The target is a FeoA-like domain protein from Sutterella, a member of a family associated with ferrous iron transport. Its site combines exposed strands, their connecting loops and a hydrophobic patch beside a helix. The binder is an antibody Fv.

Target sequence: MMNNTPAKTLRRLTDLETGSCASVARIKLDAAEEARLSELGLRPGAEIRRLHGEAGQSILIGVGDGRIGVNFDTAKRIYVF

Starting design: VH: QVQLVQSGAEVKKPGSSVKVSCKASGGSVYNSEISWVRQAPGQGLEWMGWILPRLGLTNYAQKFQGRVIITADESSNTAYMELNSLKSEDTAVYYCAKSSVISSPGFIYLSLFIFDIWGQGTMVTVSS VL: DIVLTQTPLSLPVSLGDQASISCRSSQSVSGSNGVTLVHWYLQKPGQSPKLLIYKVSERASGVPDRFSGSGSGTDFTLKISRVEAEDLGVYFCSQSDGSTGLTFGAGTKLELK

Co-folded model of the target and the binder:
């Protein structure tokens, strides 16, 4: 029997509401960019919070002891639960 | 070394506006987070807002929402803070401050409000 | 909004004294992964503020080890083990909870008796 608690929904970072928290599921960037993001704490399994950004614009997220701003095209390639 | 140099002191009348400039050397305003902080005479520090020019993002403290406009110009390597509808309570020294960043083509990494470089301050006096 | 309350507002000392400055927040302060974003600045007379301590206890570059920061939850402390003349000025704490804004304490003036 399925659990009544909502299952995690795979979403793009662009679909995460401002103020909401999420876990990183996948990062579909080239290997060099993914490696650099991983060094800064943005990797699968990382906990993040969306801090700022309007629809269709750059997004600011909180990760570890820092903030990462991503442009819209980069944000579309980051998936979260 | 990054340095932030601000425009000179201003005397303004109530109801007018002021625009303070903050020019960077040794670093890029466009690829930075620039905050504005003010200090009324004999008082503490008050954060007004920030700009992330490369990302096109701004954020303002609630107290200043609707009266403050923070902008940046990449070609002159200068950030600006404009405060409108000035009141005597707006008499203060206005500082720009920069957080450390790491830039990459698709993203920018920022420390969480650790202001390691400050401008020299701009005195704005609002009097009738 | 989180309010930071600094005590004392004025701290008279003799050179060589130990000094202790308190910063208390109205709410618990934690970043998105438990990192506490409380920082300390020193503003010497006629100068801009300068970063002293970040993330509660990390000394900024060039800051001598007589400065130490500590605390958790709502209570944070800056200590100076032996005050020197160049340490005089106003000390401010600041905080962010990992959101888009921040606040400052009202300041503590460290001054000679």
């Amino acid at each position: 029997m399925m659990n009544n608690t909502p299952a995690k929904t795979l979403r793009r970072l662009t679909d995460l509401e401002t103020g909401s928290c999420a876990s990183v599921a996948r990062i579909k960037l080239d290997a060099a960019e993914e490696a650099r993001l991983s060094e800064l704490g943005l990797r699968p399994g990382a906990e993040i919070r969306r801090l700022h950004g309007e629809a269709g614009q750059s997004i600011l997220i909180g990760v570890g002891d820092g903030r990462i701003g991503v442009n819209f095209d980069t944000a579309k390639r980051i998936y979260v639960f | 070394q990054v340095q932030l140099v601000q425009s000179g002191a201003e005397v303004k009348k109530p109801g007018s506006s002021v625009k303070v400039s903050c020019k960077a050397s040794g670093g890029s305003v466009y690829n930075s987070e620039i905050s504005w902080v003010r200090q009324a005479p004999g008082q503490g520090l008050e954060w007004m807002g920030w700009i992330l020019p490369r990302l096109g993002l701004t954020n303002y403290a609630q107290k200043f929402q609707g009266r403050v406009i923070i902008t940046a110009d990449e070609s002159s390597n200068t950030a600006y803070m404009e405060l409108n509808s000035l009141k005597s309570e707006d008499t203060a020294v206005y500082y720009c401050a920069k957080s450390s960043v790491i830039s990459s083509p698709g993203f920018i990494y920022l420390s969480l409000f650790i202001f390691d470089i400050w401008g020299q301050g701009t005195m704005v006096t609002v009097s009738s | 909004d989180i309010v930071l309350t600094q005590t004392p507002l004025s701290l008279p000392v003799s050179l060589g004294d130990q000094a202790s400055i308190s910063c208390r927040s109205s709410q618990s302060v934690s970043g998105s992964n438990g990192v506490t974003l409380v920082h300390w600045y020193l503003q010497k007379p006629g100068q801009s503020p300068k970063l002293l301590i970040y993330k509660v206890s990390e000394r900024a570059s060039g800051v001598p080890d007589r400065f130490s920061g500590s605390g958790s939850g709502t209570d944070f402390t800056l200590k100076i083990s032996r005050v020197e003349a160049e340490d005089l000025g106003v000390y401010f704490c600041s905080q962010s909870d990992g959101s888009t804004g921040l606040t400052f304490g009202a300041g503590t003036k460290l001054e000679l008796k």

All structures and effects on binding described here come from computation, not experiment. Numbering is sequential along each chain; binder residues carry VH or VL, and unprefixed residues belong to the target.

Initially, CDR-H3 pairs its backbone with R67 and G69, CDR-H2 covers H52, S58 and L60, and VL meets the loop at G64 and D65. Each mutant derives from the incumbent, the best design so far, and is compared with it.

VL N33S shortens a CDR-L1 asparagine that rests against G64. Following this substitution, predicted binding is essentially unaltered, and the incumbent stays. The serine only grazes G64, while VH F107 gains contact with E33. The asparagine's packing appears dispensable.

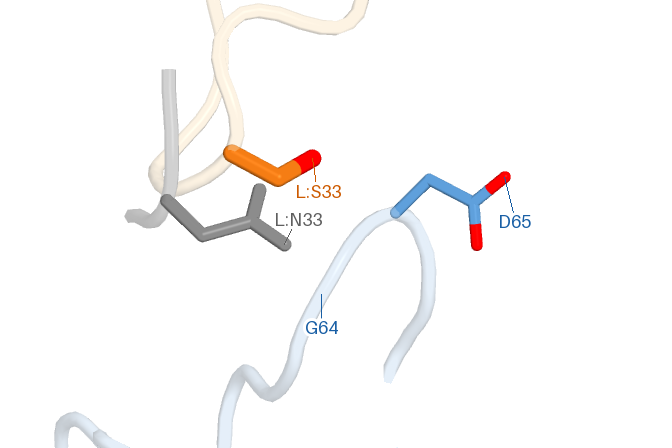
VL N33S beside G64 and D65, with the old side chain gray, the new one orange and target residues blue. Throughout, dashed lines are the polar contacts of just the one model drawn; only those that persist from model to model count as bonds in the text.

VH L57W enlarges a CDR-H2 leucine lying against H52 and S58. The mutant is expected to bind worse than the incumbent. Tryptophan touches H52 and L60, and the VH P105 backbone gains a hydrogen bond to N71. However, VH W50 leaves L60, VH T58 loses its hydrogen bond to H52, and VH E33 its salt bridge with R67. The bulky indole probably displaces the binder.

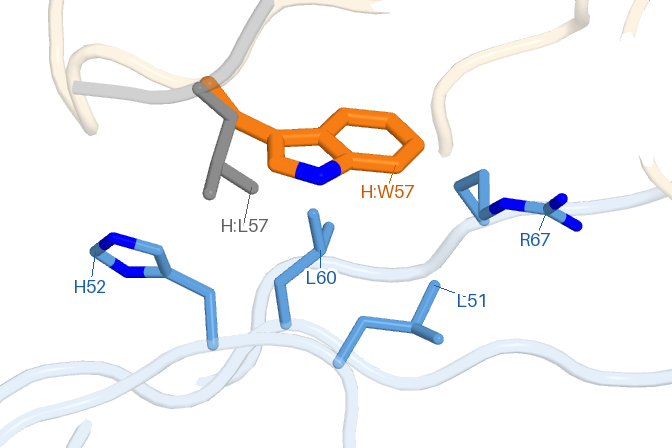
VH L57W with H52, L60 and R67, the old binder superposed on the new pose.

VH Y109F removes the hydroxyl from a CDR-H3 tyrosine that contacts L40, G66 and I68 and hydrogen-bonds to D65. Computed affinity turns out about the same, so tyrosine remains. Phenylalanine keeps only the L40 and I68 contacts, suggesting that the ring matters more than the hydrogen bond.

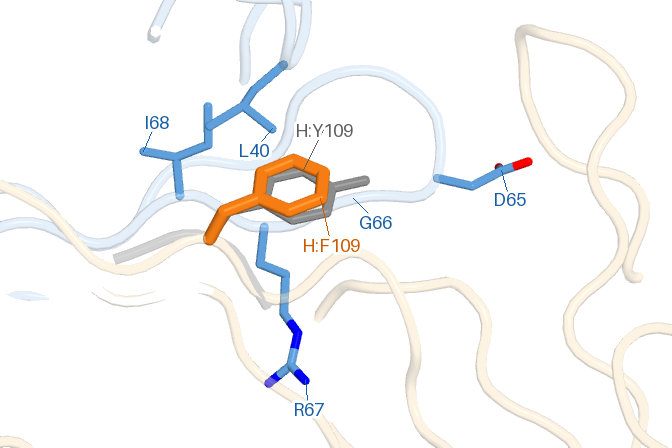
VH Y109F with L40, D65, G66 and I68.

VH L57R puts a positive charge where leucine meets H52 and S58. For this mutant, modelled binding deteriorates sharply. No reliable pose emerges, so contacts cannot be assigned. Together with the tryptophan result, this suggests a preference for a compact nonpolar residue.

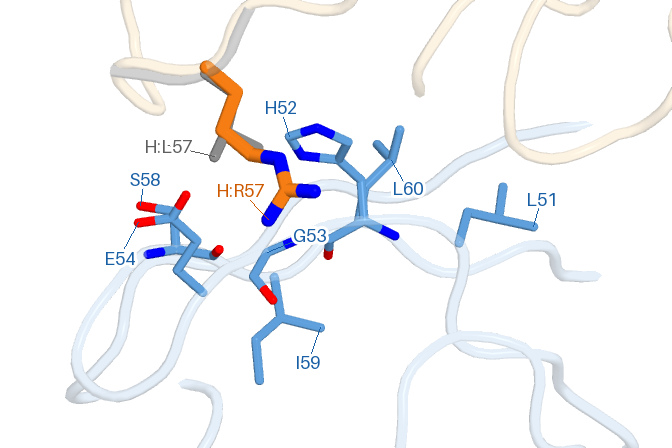
VH L57R placed on the earlier design's pose, near H52, S58 and L60.

VH F113D replaces a CDR-H3 ring lying against R67 with a carboxylate. Relative to the incumbent, it is predicted to disfavor complex formation. Aspartate forms a salt bridge with R67, but VH L55 loses its packing against S58 and VH T58 its hydrogen bond to H52. The charge pair may not repay the lost packing and the cost of desolvation.

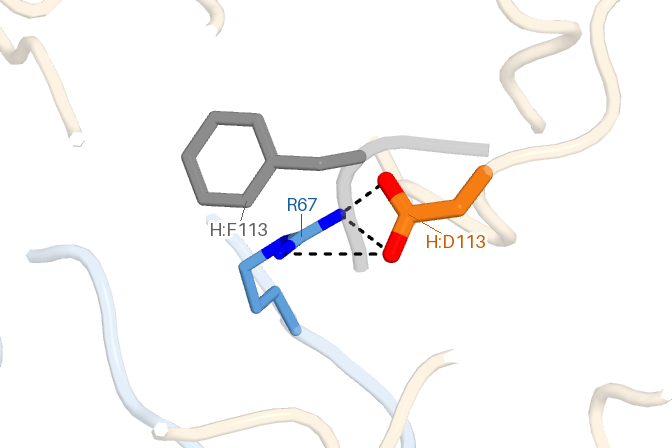
VH F113D beside R67.

VH N59L makes a CDR-H2 neighbor of H52 hydrophobic. The mutant's predicted affinity decreases. Leucine finds no persistent target contact, so the flat, polar amide may fit beside the histidine better than a branched hydrocarbon does.

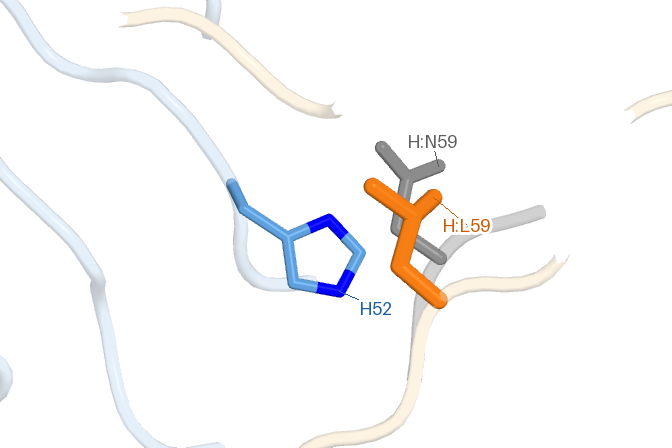
VH N59L beside H52.

VH I108L moves the branch point of a CDR-H3 residue whose backbone pairs with G69. Following the substitution, computed binding is enhanced, and the mutant becomes the incumbent. The pairing persists, and VH L57 gains contact with Q57. Local contacts do not explain the gain, although altered branching might let the loop settle more favorably.

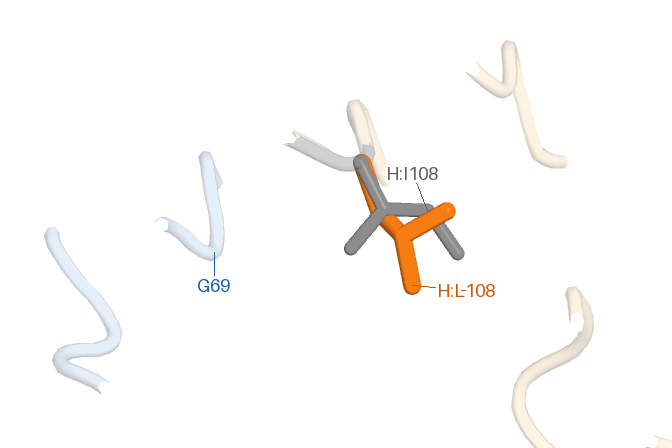
VH I108L beside G69.

VL V35K introduces lysine where a CDR-L1 valine touches D65. The target is expected to be bound better than by the incumbent, and the substitution is carried forward. Lysine has no stable target contact in this model; VL L37 now touches D65, and VH Y109 loses its hydrogen bond to that residue. Electrostatic attraction toward D65 is a plausible, though unproven, explanation.

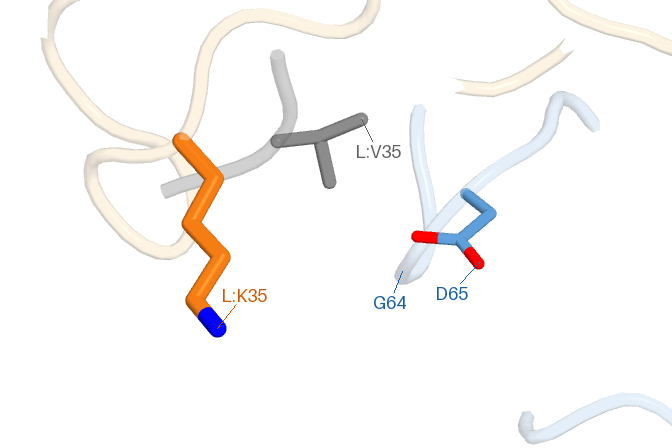
VL V35K near G64 and D65.

VH F107Y adds a hydroxyl to the CDR-H3 ring seated among R36, L37, L40 and I68. Predicted affinity turns out much lower. Tyrosine retains L37 and L40 but exchanges R36 and I68 for V70. VH G106 gains a backbone hydrogen bond with N71, while VH S104 loses its bond to E33 and VH L55 leaves V70. The largely nonpolar pocket probably accommodates the hydroxyl poorly.

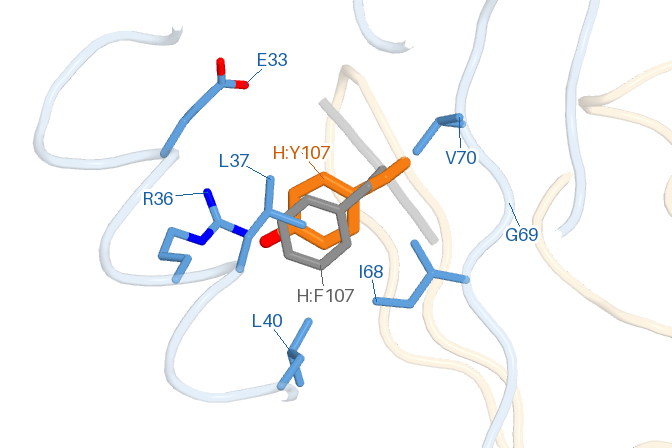
VH F107Y among R36, L37, L40, I68 and V70.

VH G106N gives a side chain to a CDR-H3 glycine that only brushes E33, V70 and T74. For this mutant, modelled binding improves, making it the incumbent. Asparagine lies against E33 and hydrogen-bonds to it through both backbone and side chain, apparently turning a loose approach to the helix into a firm contact.

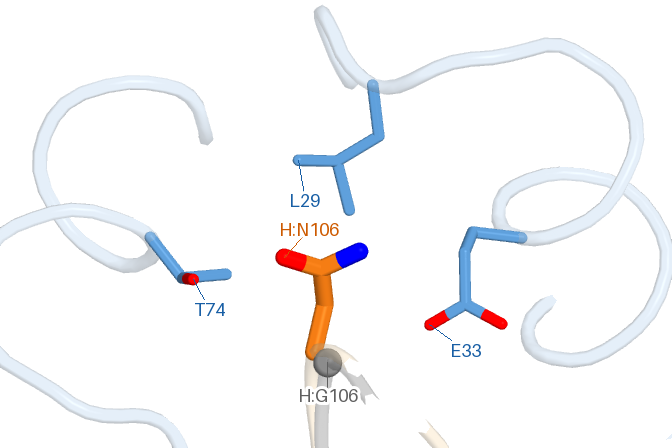
VH G106N with L29, E33 and T74.

VH L55H alters a CDR-H2 leucine that covers S58, G69 and V70 and bonds to S58 through its backbone. Relative to the incumbent, it is predicted to strongly disfavor complex formation. Histidine keeps those contacts, reaches N71 and adds hydrogen bonds to S58 and the G69 backbone. However, VH L52 separates from L60 and VH L57 from S58. The new bonds probably fail to offset burial of a polar ring and looser packing nearby.

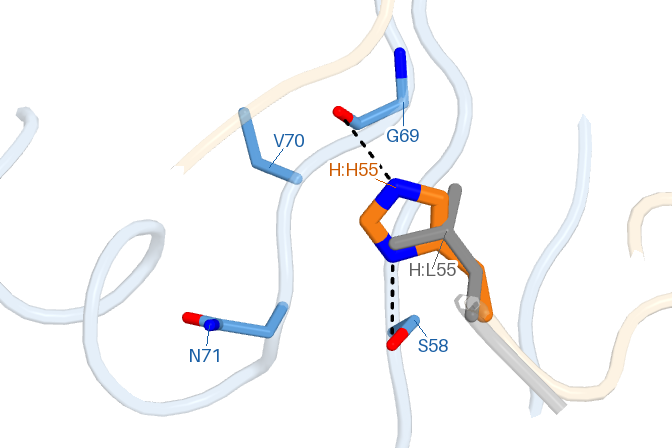
VH L55H with S58, G69, V70 and N71.

VL G31D places an acid at a CDR-L1 position with no regular target contact. The mutant's computed affinity falls. Aspartate skims G64 and D65, and VL L37 loses contact with D65. Charge repulsion or the loss of glycine's flexibility could be responsible.

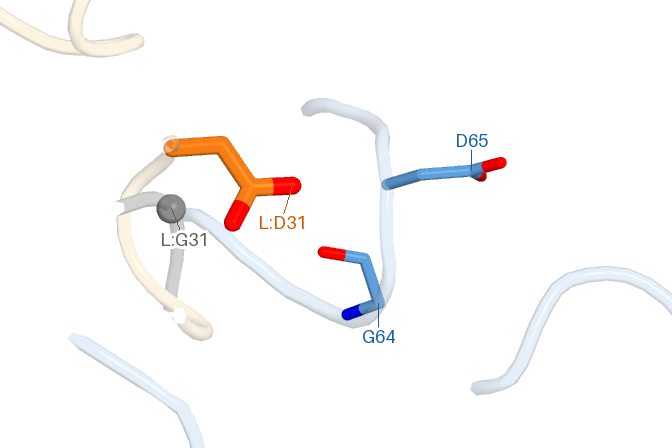
VL G31D near G64 and D65.

VL N33V replaces the asparagine that, in the incumbent, touches G64 and hydrogen-bonds to D65. Following this substitution, predicted binding is little altered, and asparagine is retained. Valine instead meets I48 and G62, and the VL G98 backbone bonds to R49. As with serine, the result suggests a tolerant position.

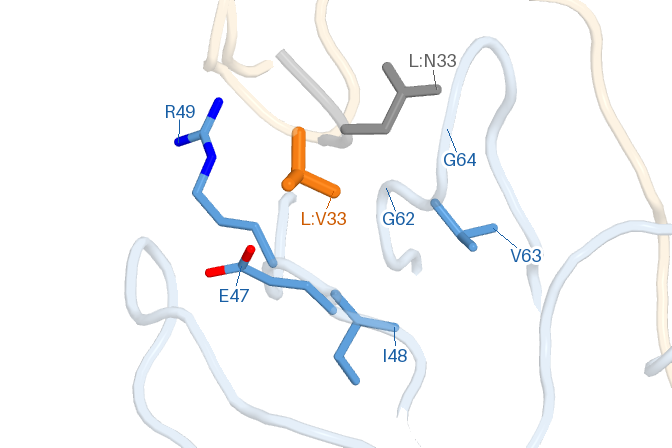
VL N33V with I48, R49, G62 and G64, the old binder superposed on the new pose.

VH L55R substitutes a long, charged side chain for the leucine over S58, G69 and V70. The mutant is expected to bind far worse than the incumbent. Its pose cannot be placed with confidence. As with histidine, a polar group seems ill suited to this closely packed spot.

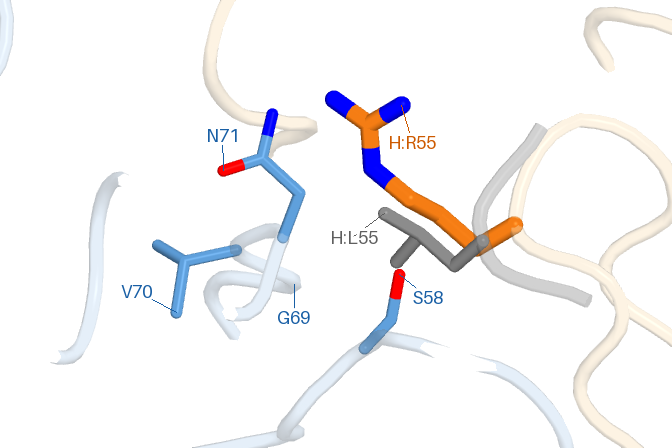
VH L55R with S58, G69, V70 and N71.

VH F107R exchanges the ring contacting R36, L37, L40 and I68 for arginine. Computed affinity turns out far lower. Arginine abandons the pocket, forming a salt bridge with E33 and a hydrogen bond to T74. VH W50 and VH N59 lose H52, and VH N106 loses its backbone bond to E33. These new polar contacts apparently cannot replace hydrophobic burial.

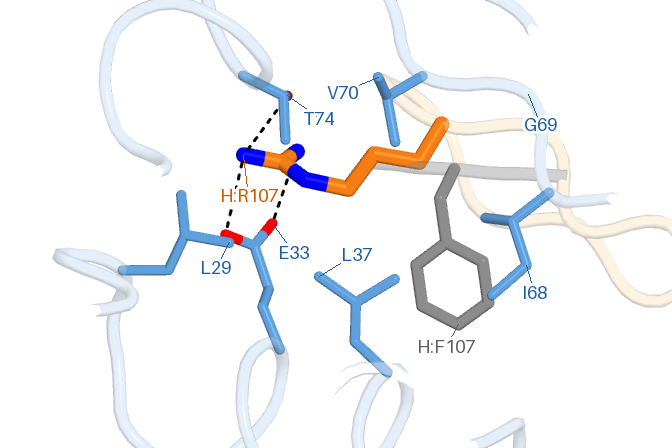
VH F107R with E33, L37, I68 and T74.

VH N106V removes the amide that touches and hydrogen-bonds to E33. For this mutant, modelled binding persists roughly unchanged, and the incumbent stays. Valine contacts E33 without hydrogen bonds, while VH F107 loses I68. The earlier gain over glycine may therefore reflect packing or reduced loop flexibility more than hydrogen bonding.

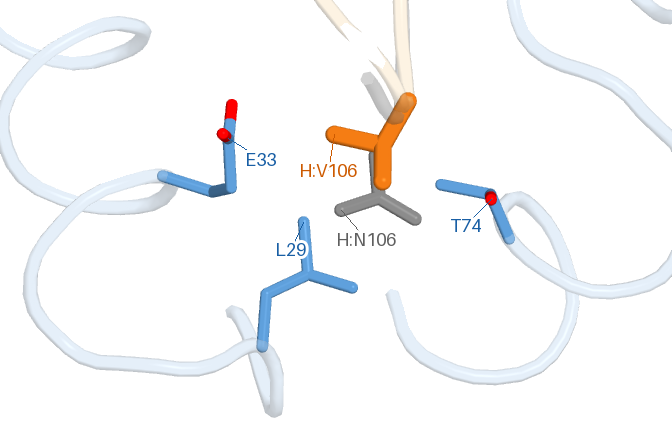
VH N106V with L29, E33 and T74.

The best design combines VH I108L, VL V35K and VH G106N. It has a confidently modelled interface and is predicted to bind far better than the starting Fv.

Final design: VH: QVQLVQSGAEVKKPGSSVKVSCKASGGSVYNSEISWVRQAPGQGLEWMGWILPRLGLTNYAQKFQGRVIITADESSNTAYMELNSLKSEDTAVYYCAKSSVISSPNFLYLSLFIFDIWGQGTMVTVSS VL: DIVLTQTPLSLPVSLGDQASISCRSSQSVSGSNGKTLVHWYLQKPGQSPKLLIYKVSERASGVPDRFSGSGSGTDFTLKISRVEAEDLGVYFCSQSDGSTGLTFGAGTKLELK

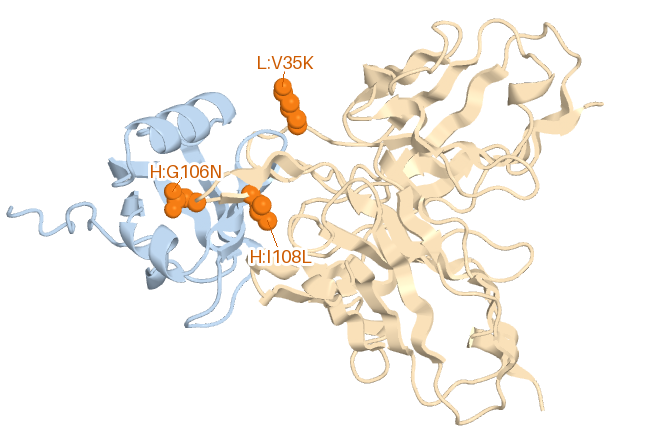
The final complex, with the target pale blue, the binder pale orange and the substituted side chains as orange spheres.

The predictions favor a CDR-H3 that pairs with the target strand, through the backbones of VH L108 at G69 and VH L110 at R67, while seating VH F107 among R36, L37, L40 and I68. Leucine is preferred to isoleucine at VH 108. Tyrosine or phenylalanine serves at VH 109, asparagine or valine at VH 106 against E33, and phenylalanine is favored over aspartate at VH 113 beside R67.

In CDR-H2, they favor leucines at VH 55 and VH 57, with VH N59 next to H52. Around D65 they favor positive charge: VL K35 joins VL K55 in forming salt bridges with it in the final model, while VL 33 tolerates variation. They disfavor an acid at VL 31, a hydroxyl or positive charge at VH 107, and larger or more polar replacements for those CDR-H2 leucines. New hydrogen bonds and salt bridges bring no predicted benefit here when they displace established packing.